Mutating a nanobody against ribosomal protein bL9

The starting design is a nanobody that lies along a strand of bL9, a protein of the bacterial large ribosomal subunit, and reaches across to a neighbouring helix. The structures and outcomes here are all model predictions, untested by experiment.

Target sequence: MRVILLQDIKGLGKKFDVKEVKSGYARNFLLPKNLAKIATEKSIKEIERQKTIVRKRIENLKEAREAIAEKLKEKEFHFYVEVGEHQEVFGSITKDDVKRAIKDFITFLPPDLEKEILKKIKIDSNRTLKTLGEHLVEVNLGEGLEFQIKAILNQKALNNG

Starting nanobody: QVQLVESGGGLVQPGGSLRLSCAASGFTLSDYDMGWFRQDPGKEREFVAALSSSDGSTAYADSVKGRFTISRDNAKNTLYLQMNNPKPEDTAVYYCARLVSLSGRPWNIAVAYWGQGTQVTVSS

Predicted complex (target, then binder):
């Protein structure tokens, strides 16, 4: 019996693979649990259509990640912070702060692509930013796209030592 | 798309007054923290004033406190900087900015968008 897998199944195959399986295994396990469906000419054509849609989405996401990376590499992200009497930064600039600045900057994507890319952004920093001046921050947009951005901490000029 | 357009700059006498405007488009100004910055030739941009969207609180650089007032008109989607009693040291290009609120700390800010700037010259 030929079936189309509806999810990855260890030892059998990946989602949307057409596999020949024993009829008892299909009827008593795969089909009742919605792990597979019967492969017909109609269902195979529909799966190929869905594969094409998924492939185009992956390509669109790849292009969007590259466009974002190009714009981010050229931008300086300015943060204005208060310092104490001993030049200590009040509160550090965290990974979440950098991520918020990036998200607020990115407004040129369709909203659905924007949401997908933004939820996968990772800031690869071991420490919060605590000193005035330039910091290079590692950014990962997913799918192996890694680069550095400039985060510049400036004194807000509220505390004169 | 986000745009910030400053106007109202020019030449002003010491002790006079000048009001800068920043027309915002592409977003609702009252939903975001906003600020004014300035830049002397050959120097970094420095903070002048900020206005919080959440509670309407303001912050000012010590050098302008008591002389400059930041405000907004939500109906016109416009930010203002009222510059009273300007001094020659206030001569700079002034920039409107949309800010990013950081970690719930209103004194730490990031700039998301800059305007193109407007020149203010305080003559002697």
């Amino acid at each position: 019996m030929r079936v189309i897998l509806l999810q990855d199944i260890k030892g059998l195959g990946k989602k949307f693979d057409v596999k020949e399986v024993k009829s008892g295994y299909a009827r008593n396990f795969l089909l009742p649990k919605n792990l597979a469906k019967i492969a017909t000419e109609k269902s195979i054509k529909e799966i190929e259509r869905q594969k094409t849609i998924v492939r185009k989405r992956i390509e669109n996401l790849k292009e969007a990640r590259e466009a974002i990376a190009e714009k981010l590499k050229e931008k300086e992200f300015h943060f204005y912070v208060e310092v104490g009497e001993h030049q200590e930064v009040f509160g550090s600039i965290t990974k979440d702060d950098v991520k918020r600045a990036i998200k607020d900057f990115i407004t040129f994507l369709p909203p659905d692509l924007e949401k997908e890319i933004l939820k996968k952004i990772k800031i690869d920093s071991n420490r919060t930013l605590k000193t005035l001046g330039e910091h290079l921050v590692e950014v990962n947009l997913g799918e192996g796209l890694e680069f550095q951005i400039k985060a510049i901490l400036n004194q807000k000029a509220l505390n004169n030592g | 798309q986000v745009q910030l357009v400053e106007s109202g700059g020019g030449l002003v006498q010491p002790g006079g007054s000048l009001r800068l405007s920043c027309a915002a488009s592409g977003f609702t100004l009252s939903d975001y923290d906003m600020g004014w910055f300035r830049q002397d030739p050959g120097k970094e941009r420095e903070f002048v004033a900020a206005l919080s969207s959440s509670d309407g609180s303001t912050a000012y650089a010590d050098s302008v406190k008591g002389r400059f007032t930041i405000s907004r008109d939500n109906a016109k989607n416009t930010l203002y900087l009222q510059m009273n009693n300007p001094k020659p040291e206030d001569t700079a290009v002034y920039y409107c900015a949309r800010l990013v609120s950081l970690s719930g700390r209103p004194w730490n800010i990031a700039v998301a968008y800059w305007g193109q700037g407007t020149q203010v010259t305080v003559s002697s």

Numbering is sequential along each chain, with no antibody scheme. The binder's third variable loop, CDR3, makes most of the contacts. Its Ile109 and Val111 pair backbone to backbone with target Tyr80 and His78, while framework residues Phe37 and Trp114 rest against that tyrosine. Along the helix, binder Arg98 forms a salt bridge with target Asp104, and binder Tyr113 lies against target Phe105. Each candidate is compared with the baseline, the best design so far.

The first candidate is p.Arg98Phe/p.Asn108Met. Verdict: a predicted loss. No reliable binding pose emerges. Phenylalanine cannot replace the arginine's salt bridge with target Asp104, and methionine is longer and less polar than the asparagine beside target Val81. Either mutation could be responsible.

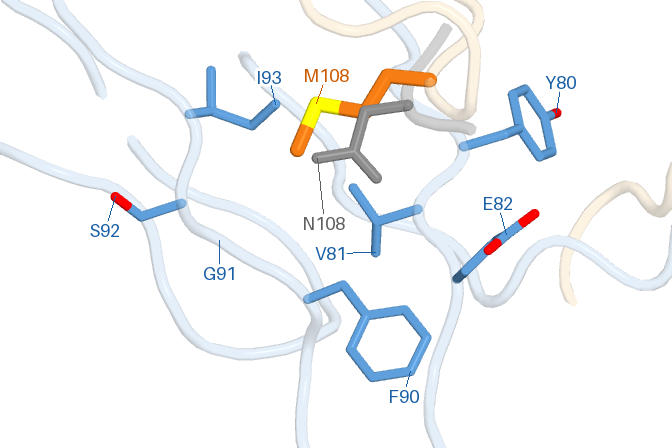
Binder p.Asn108Met near target Val81, Glu82 and Phe90, with the old side chain gray, the new one orange and target residues blue. Each close-up shows one of several predicted models, with close polar atoms joined by dashes; the text goes by what most predictions agree on, which may be fewer bonds.

For the binder carrying p.Tyr32Phe/p.Ile109Val, predicted association is favored over the baseline. Position 32, in CDR1, only grazes target Asp104 with either ring. The smaller Val109 keeps the backbone pairing with target Tyr80 but no longer leans on target Lys156. Elsewhere, binder Arg105 gains contacts with target Glu82 and Phe90, and binder Ser101 bonds to target Arg100. The loop may settle better, though neither mutation can be credited alone. Both enter the baseline.

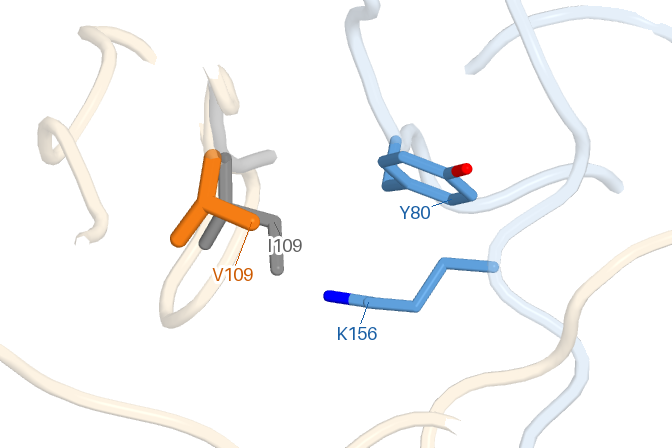
Binder p.Ile109Val beside target Tyr80 and Lys156.

The p.Arg98Tyr/p.Arg105Lys variant is predicted to lose much of its affinity, and cannot be placed on the target with confidence. Lysine preserves the charge that paired with target Glu82, whereas tyrosine removes the one facing target Asp104. Two different aromatic replacements now cast suspicion on losing Arg98, although neither comes alone.

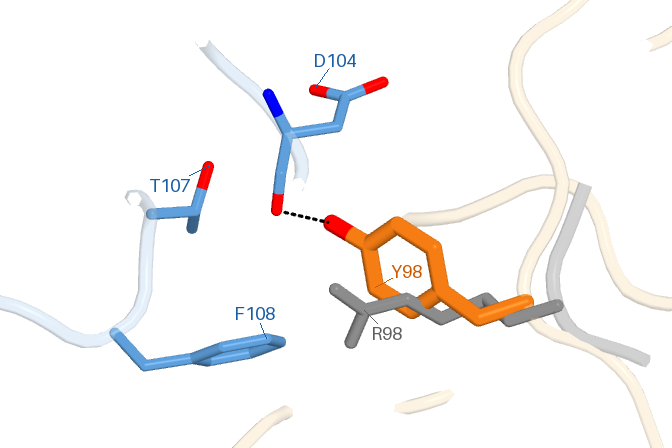
Binder p.Arg98Tyr near target Asp104, Thr107 and Phe108.

As a variant of the baseline, p.Val100Asp/p.Val109Met is a far weaker binder in the model, with no dependable pose. Binder Val100 sits against target Arg100 and Asp104, so aspartate plausibly spoils a snug contact and brings like charges together. Methionine also replaces a branched, strand-favoring residue opposite target Tyr80.

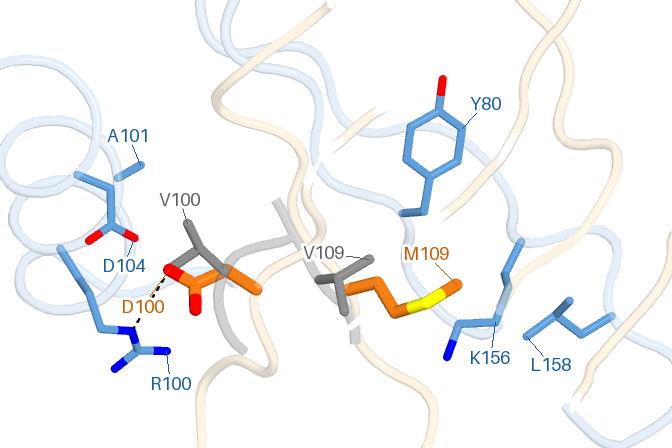
Binder p.Val100Asp/p.Val109Met with target Tyr80, Arg100, Asp104 and Lys156.

Next comes p.Trp107Glu/p.Ala112Tyr. Verdict: a large predicted loss. The model finds no convincing arrangement. Binder Trp107 bonds to target Lys156 through its backbone, and its ring may help shape the loop. Ala112 only brushes target Lys75, Asp104 and Phe105, but that gap may be too small for tyrosine.

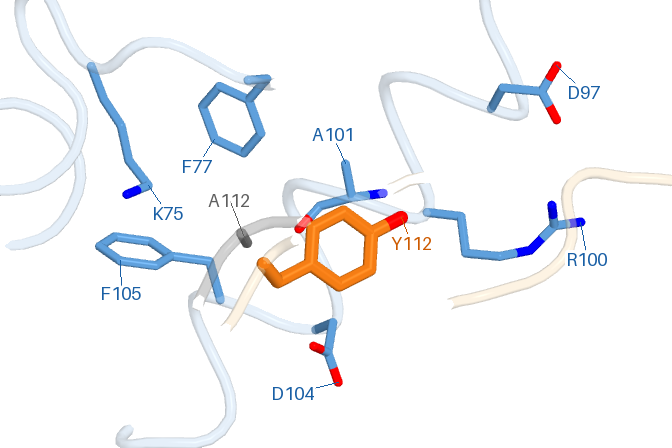
Binder p.Ala112Tyr among target Lys75, Phe77, Asp104 and Phe105.

With p.Val100Tyr/p.Asn108Lys, computed association is strongly disfavored relative to the baseline, and the pose becomes uncertain. Tyrosine adds considerable bulk where valine meets the target helix. Binder Asn108 hydrogen-bonds to target Lys156 and to the backbone of target Glu82 and Phe90, a short-range network that a long, positive lysine probably cannot reproduce.

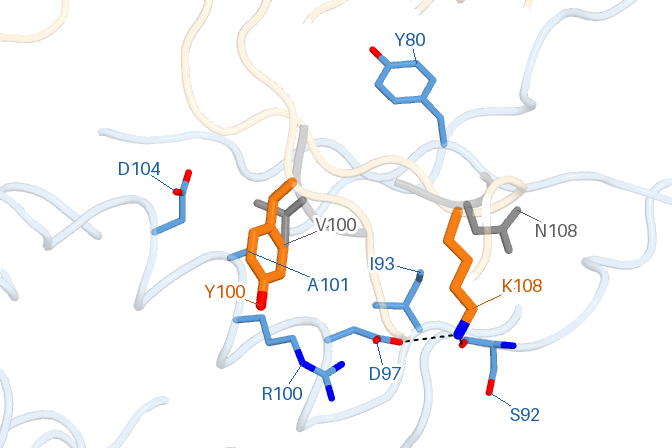
Binder p.Val100Tyr/p.Asn108Lys near target Tyr80, Ser92, Arg100 and Asp104.

The p.Arg105Phe/p.Ala112Val variant gains predicted affinity. Val112 nestles against target Asp104 and Phe105 and bonds through its backbone to target Lys75, suggesting that modest growth fills the gap around alanine. Binder Phe105 gives up the arginine's salt bridge with target Glu82 and has no consistent contact here. The pose also moves, bringing framework Glu46 onto target Leu158 and pairing the backbones of binder Phe47 and target Lys156, while binder Ser103 releases target Asp97. The two mutations are carried forward together, their contributions unresolved.

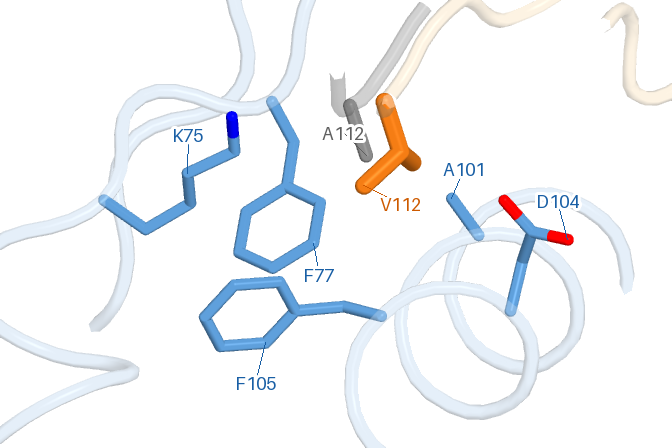
Binder p.Ala112Val among target Lys75, Phe77, Asp104 and Phe105.

Built on this baseline, p.Ser101Glu is a stronger binder by prediction and is kept. Both residues bond to target Arg100 through the backbone, so direct contacts do not explain the gain, though longer-range attraction to that arginine could contribute. Elsewhere, binder Ser103 recovers a bond to target Asp97, and framework Glu44 and Glu46 add contacts with target Leu158.

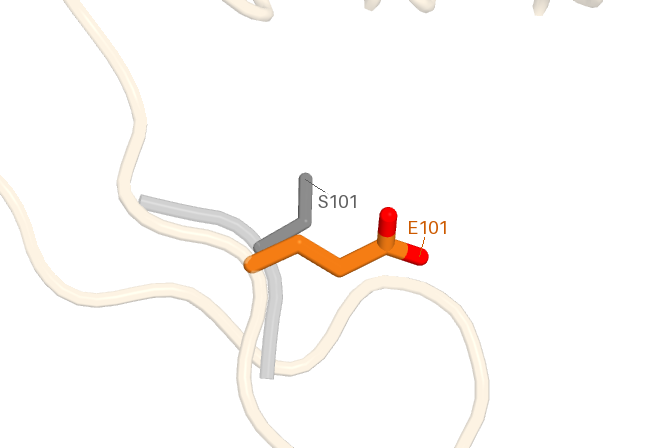
Binder p.Ser101Glu, with no target residue close enough to be drawn.

The following candidate is p.Asn108Gly/p.Tyr113Gly. Verdict: a large predicted loss. Removing these side chains erases the asparagine's bonds to the backbone of target Glu82 and Phe90, along with the tyrosine's packing and hydrogen bond at target Phe105. The binder shifts and loses framework contacts with target Lys156 and Leu158. New bonds to target Ser92 and Thr94 evidently do not compensate.

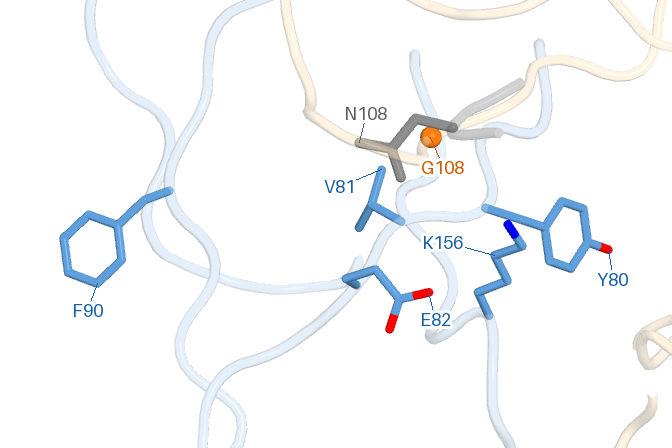
Binder p.Asn108Gly near target Tyr80, Val81, Glu82 and Phe90.

For the binder carrying p.Ser103Leu/p.Gly104Asn, modelled association is disfavored. Asn104 adds hydrogen bonds to target Gly91, Ser92 and Asp97, but Leu103 loses both of the serine's bonds to that aspartate. New contacts do not guarantee improvement: a greasy side chain beside a carboxylate, or the loss of glycine's flexibility, may cost more than they return.

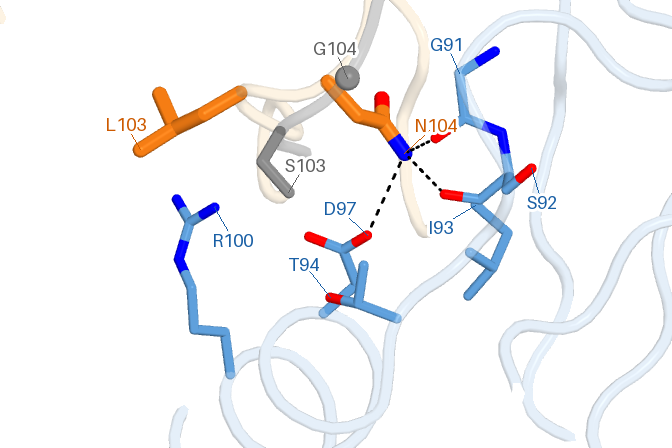
Binder p.Ser103Leu/p.Gly104Asn beside target Gly91, Ser92, Asp97 and Arg100.

The p.Gly104Leu variant loses predicted affinity. Glycine only skims target Gly91, and leucine manages little more, brushing target Gly91 and Ser92. This single mutation isolates the position, although the contacts offer little explanation. The loop may need a backbone shape that glycine adopts most easily.

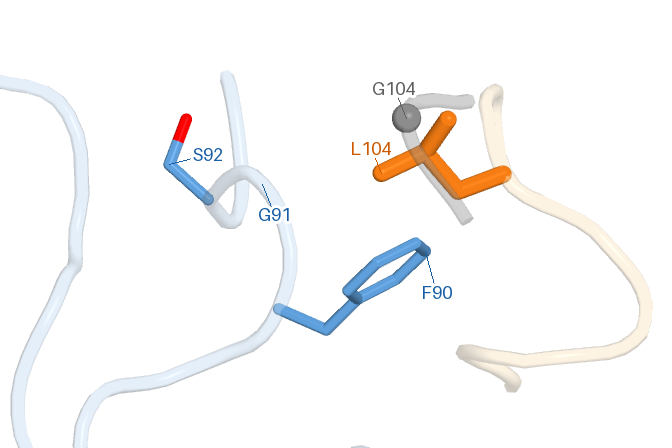
Binder p.Gly104Leu near target Phe90, Gly91 and Ser92.

As a variant of the baseline, p.Val112Ser is expected to bind about equally well. Serine keeps the backbone bond to target Lys75 and trades packing against target Phe77 and Phe105 for a hydrogen bond to target Asp104. This half-aromatic, half-charged site seems to accept either kind of small side chain. The baseline retains valine.

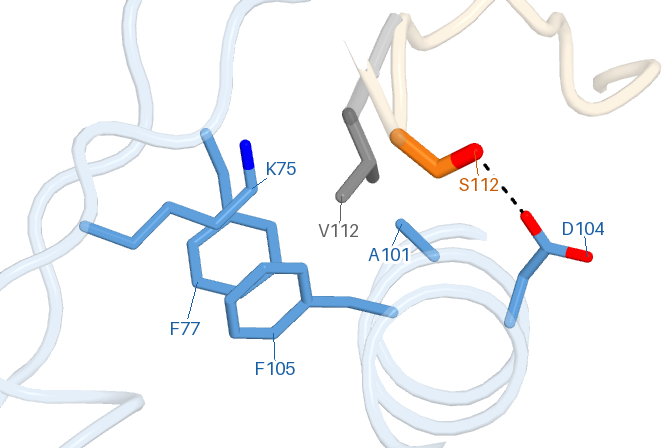
Binder p.Val112Ser among target Lys75, Phe77, Asp104 and Phe105.

Now consider p.Gly104Lys/p.Tyr113Thr. Verdict: a large predicted loss. Neither new residue holds a lasting contact, the pose moves, and binder Glu44 and Glu46 leave target Leu158. Threonine has a hydroxyl but probably lacks the reach and flat surface that tyrosine offers target Phe105. Replacing Gly104 may add to the cost.

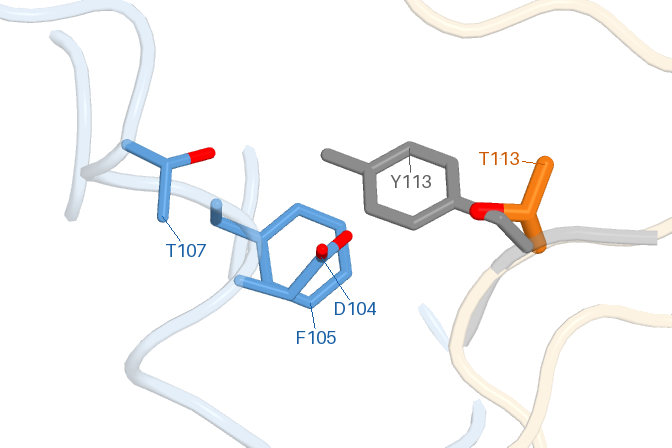
Binder p.Tyr113Thr near target Asp104, Phe105 and Thr107.

With p.Ser101's successor and the loop phenylalanine changed, as p.Glu101Trp/p.Phe105Ile, predicted association is disfavored. Tryptophan loses the backbone bond to target Arg100, as well as the negative charge. In the current baseline, binder Phe105 does lie against target Glu82 and Phe90, whereas isoleucine makes only glancing contact with target Phe90 and Gly91. A flat ring may suit this surface better, but either mutation could account for the decline.

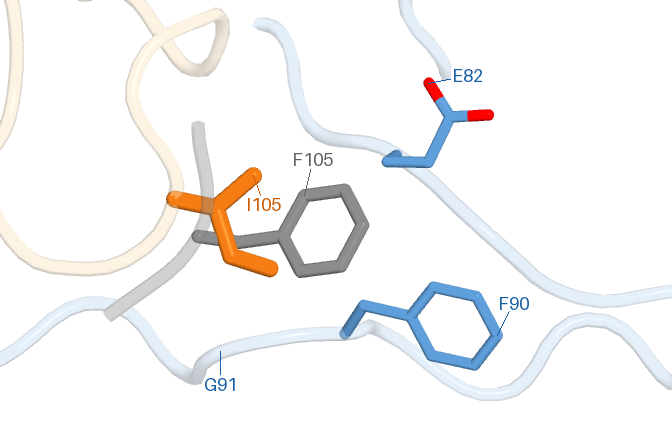
Binder p.Phe105Ile beside target Glu82, Phe90 and Gly91.

The p.Phe105Ala/p.Tyr113Lys variant suffers a large drop in computed affinity. Alanine still meets target Glu82 but misses target Phe90, and lysine fails to hold target Phe105. The framework again releases target Leu158. All three candidates replacing Tyr113 share this release and a steep decline, which implicates the tyrosine even though each carries another mutation.

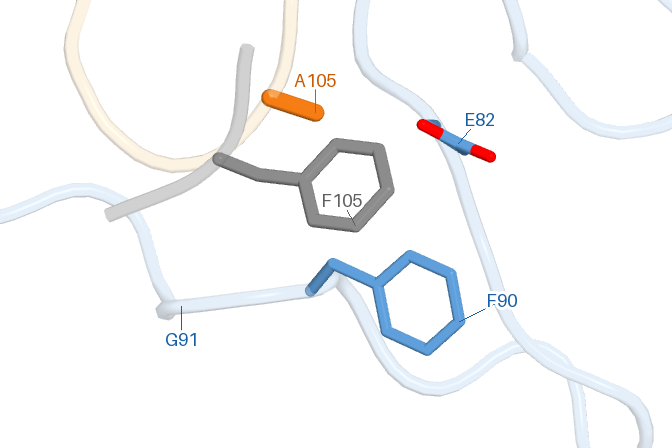
Binder p.Phe105Ala beside target Glu82, Phe90 and Gly91.

Against the baseline, p.Val109Ile/p.Val111Ile is predicted to be a far weaker binder. Both isoleucines preserve the backbone pairing with target Tyr80 and His78, and both press on the tyrosine, yet the framework contacts with target Leu158 disappear. The local contacts do not explain so large a loss. Perhaps two extra carbons crowd the ring enough to disturb how the framework sits.

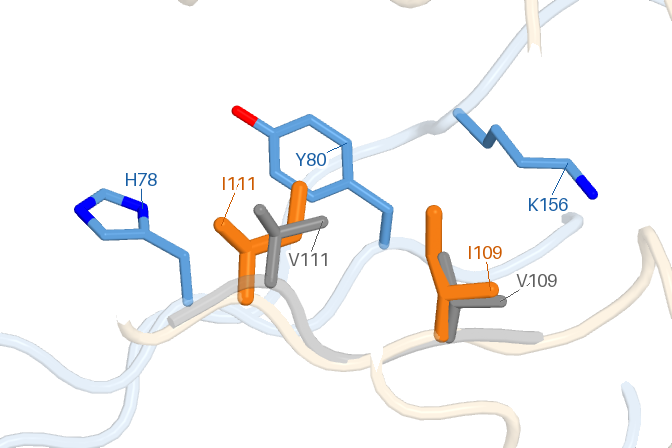
Binder p.Val109Ile/p.Val111Ile with target His78, Tyr80 and Lys156.

The best design overall carries p.Tyr32Phe/p.Ser101Glu/p.Arg105Phe/p.Ile109Val/p.Ala112Val. It is predicted to bind far better than the starting design, with a confidently modelled interface.

Final nanobody: QVQLVESGGGLVQPGGSLRLSCAASGFTLSDFDMGWFRQDPGKEREFVAALSSSDGSTAYADSVKGRFTISRDNAKNTLYLQMNNPKPEDTAVYYCARLVELSGFPWNVAVVYWGQGTQVTVSS

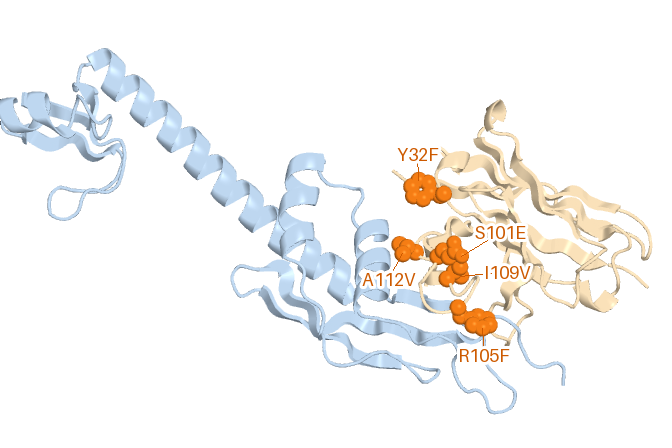
The whole final complex, with the target pale blue, the binder pale orange and side chains that differ from the start as orange spheres.

The predictions favor a binder that pairs its backbone with target His78 and Tyr80, using compact valines at 109 and 111, while Phe37 and Trp114 cover the target tyrosine. Along the target helix, they favor Arg98 opposite target Asp104, a small hydrophobic residue at 100, Ser103 bonding to target Asp97, and Tyr113 against target Phe105. Binder position 112 takes valine or serine, and glutamate is preferred to serine at 101. Near target Glu82 and Phe90, the favored loop has Gly104, an aromatic ring at 105 and the short amide of Asn108, while framework contacts with target Lys156 and Leu158 accompany the best designs.

The predictions argue against removing Arg98, Asn108 or Tyr113, putting acid or bulk at binder position 100, enlarging both strand valines, placing a large ring at 112, or giving position 104 a side chain. Of these cautions, only the last is backed by a single mutation; the others are inferred from pairs.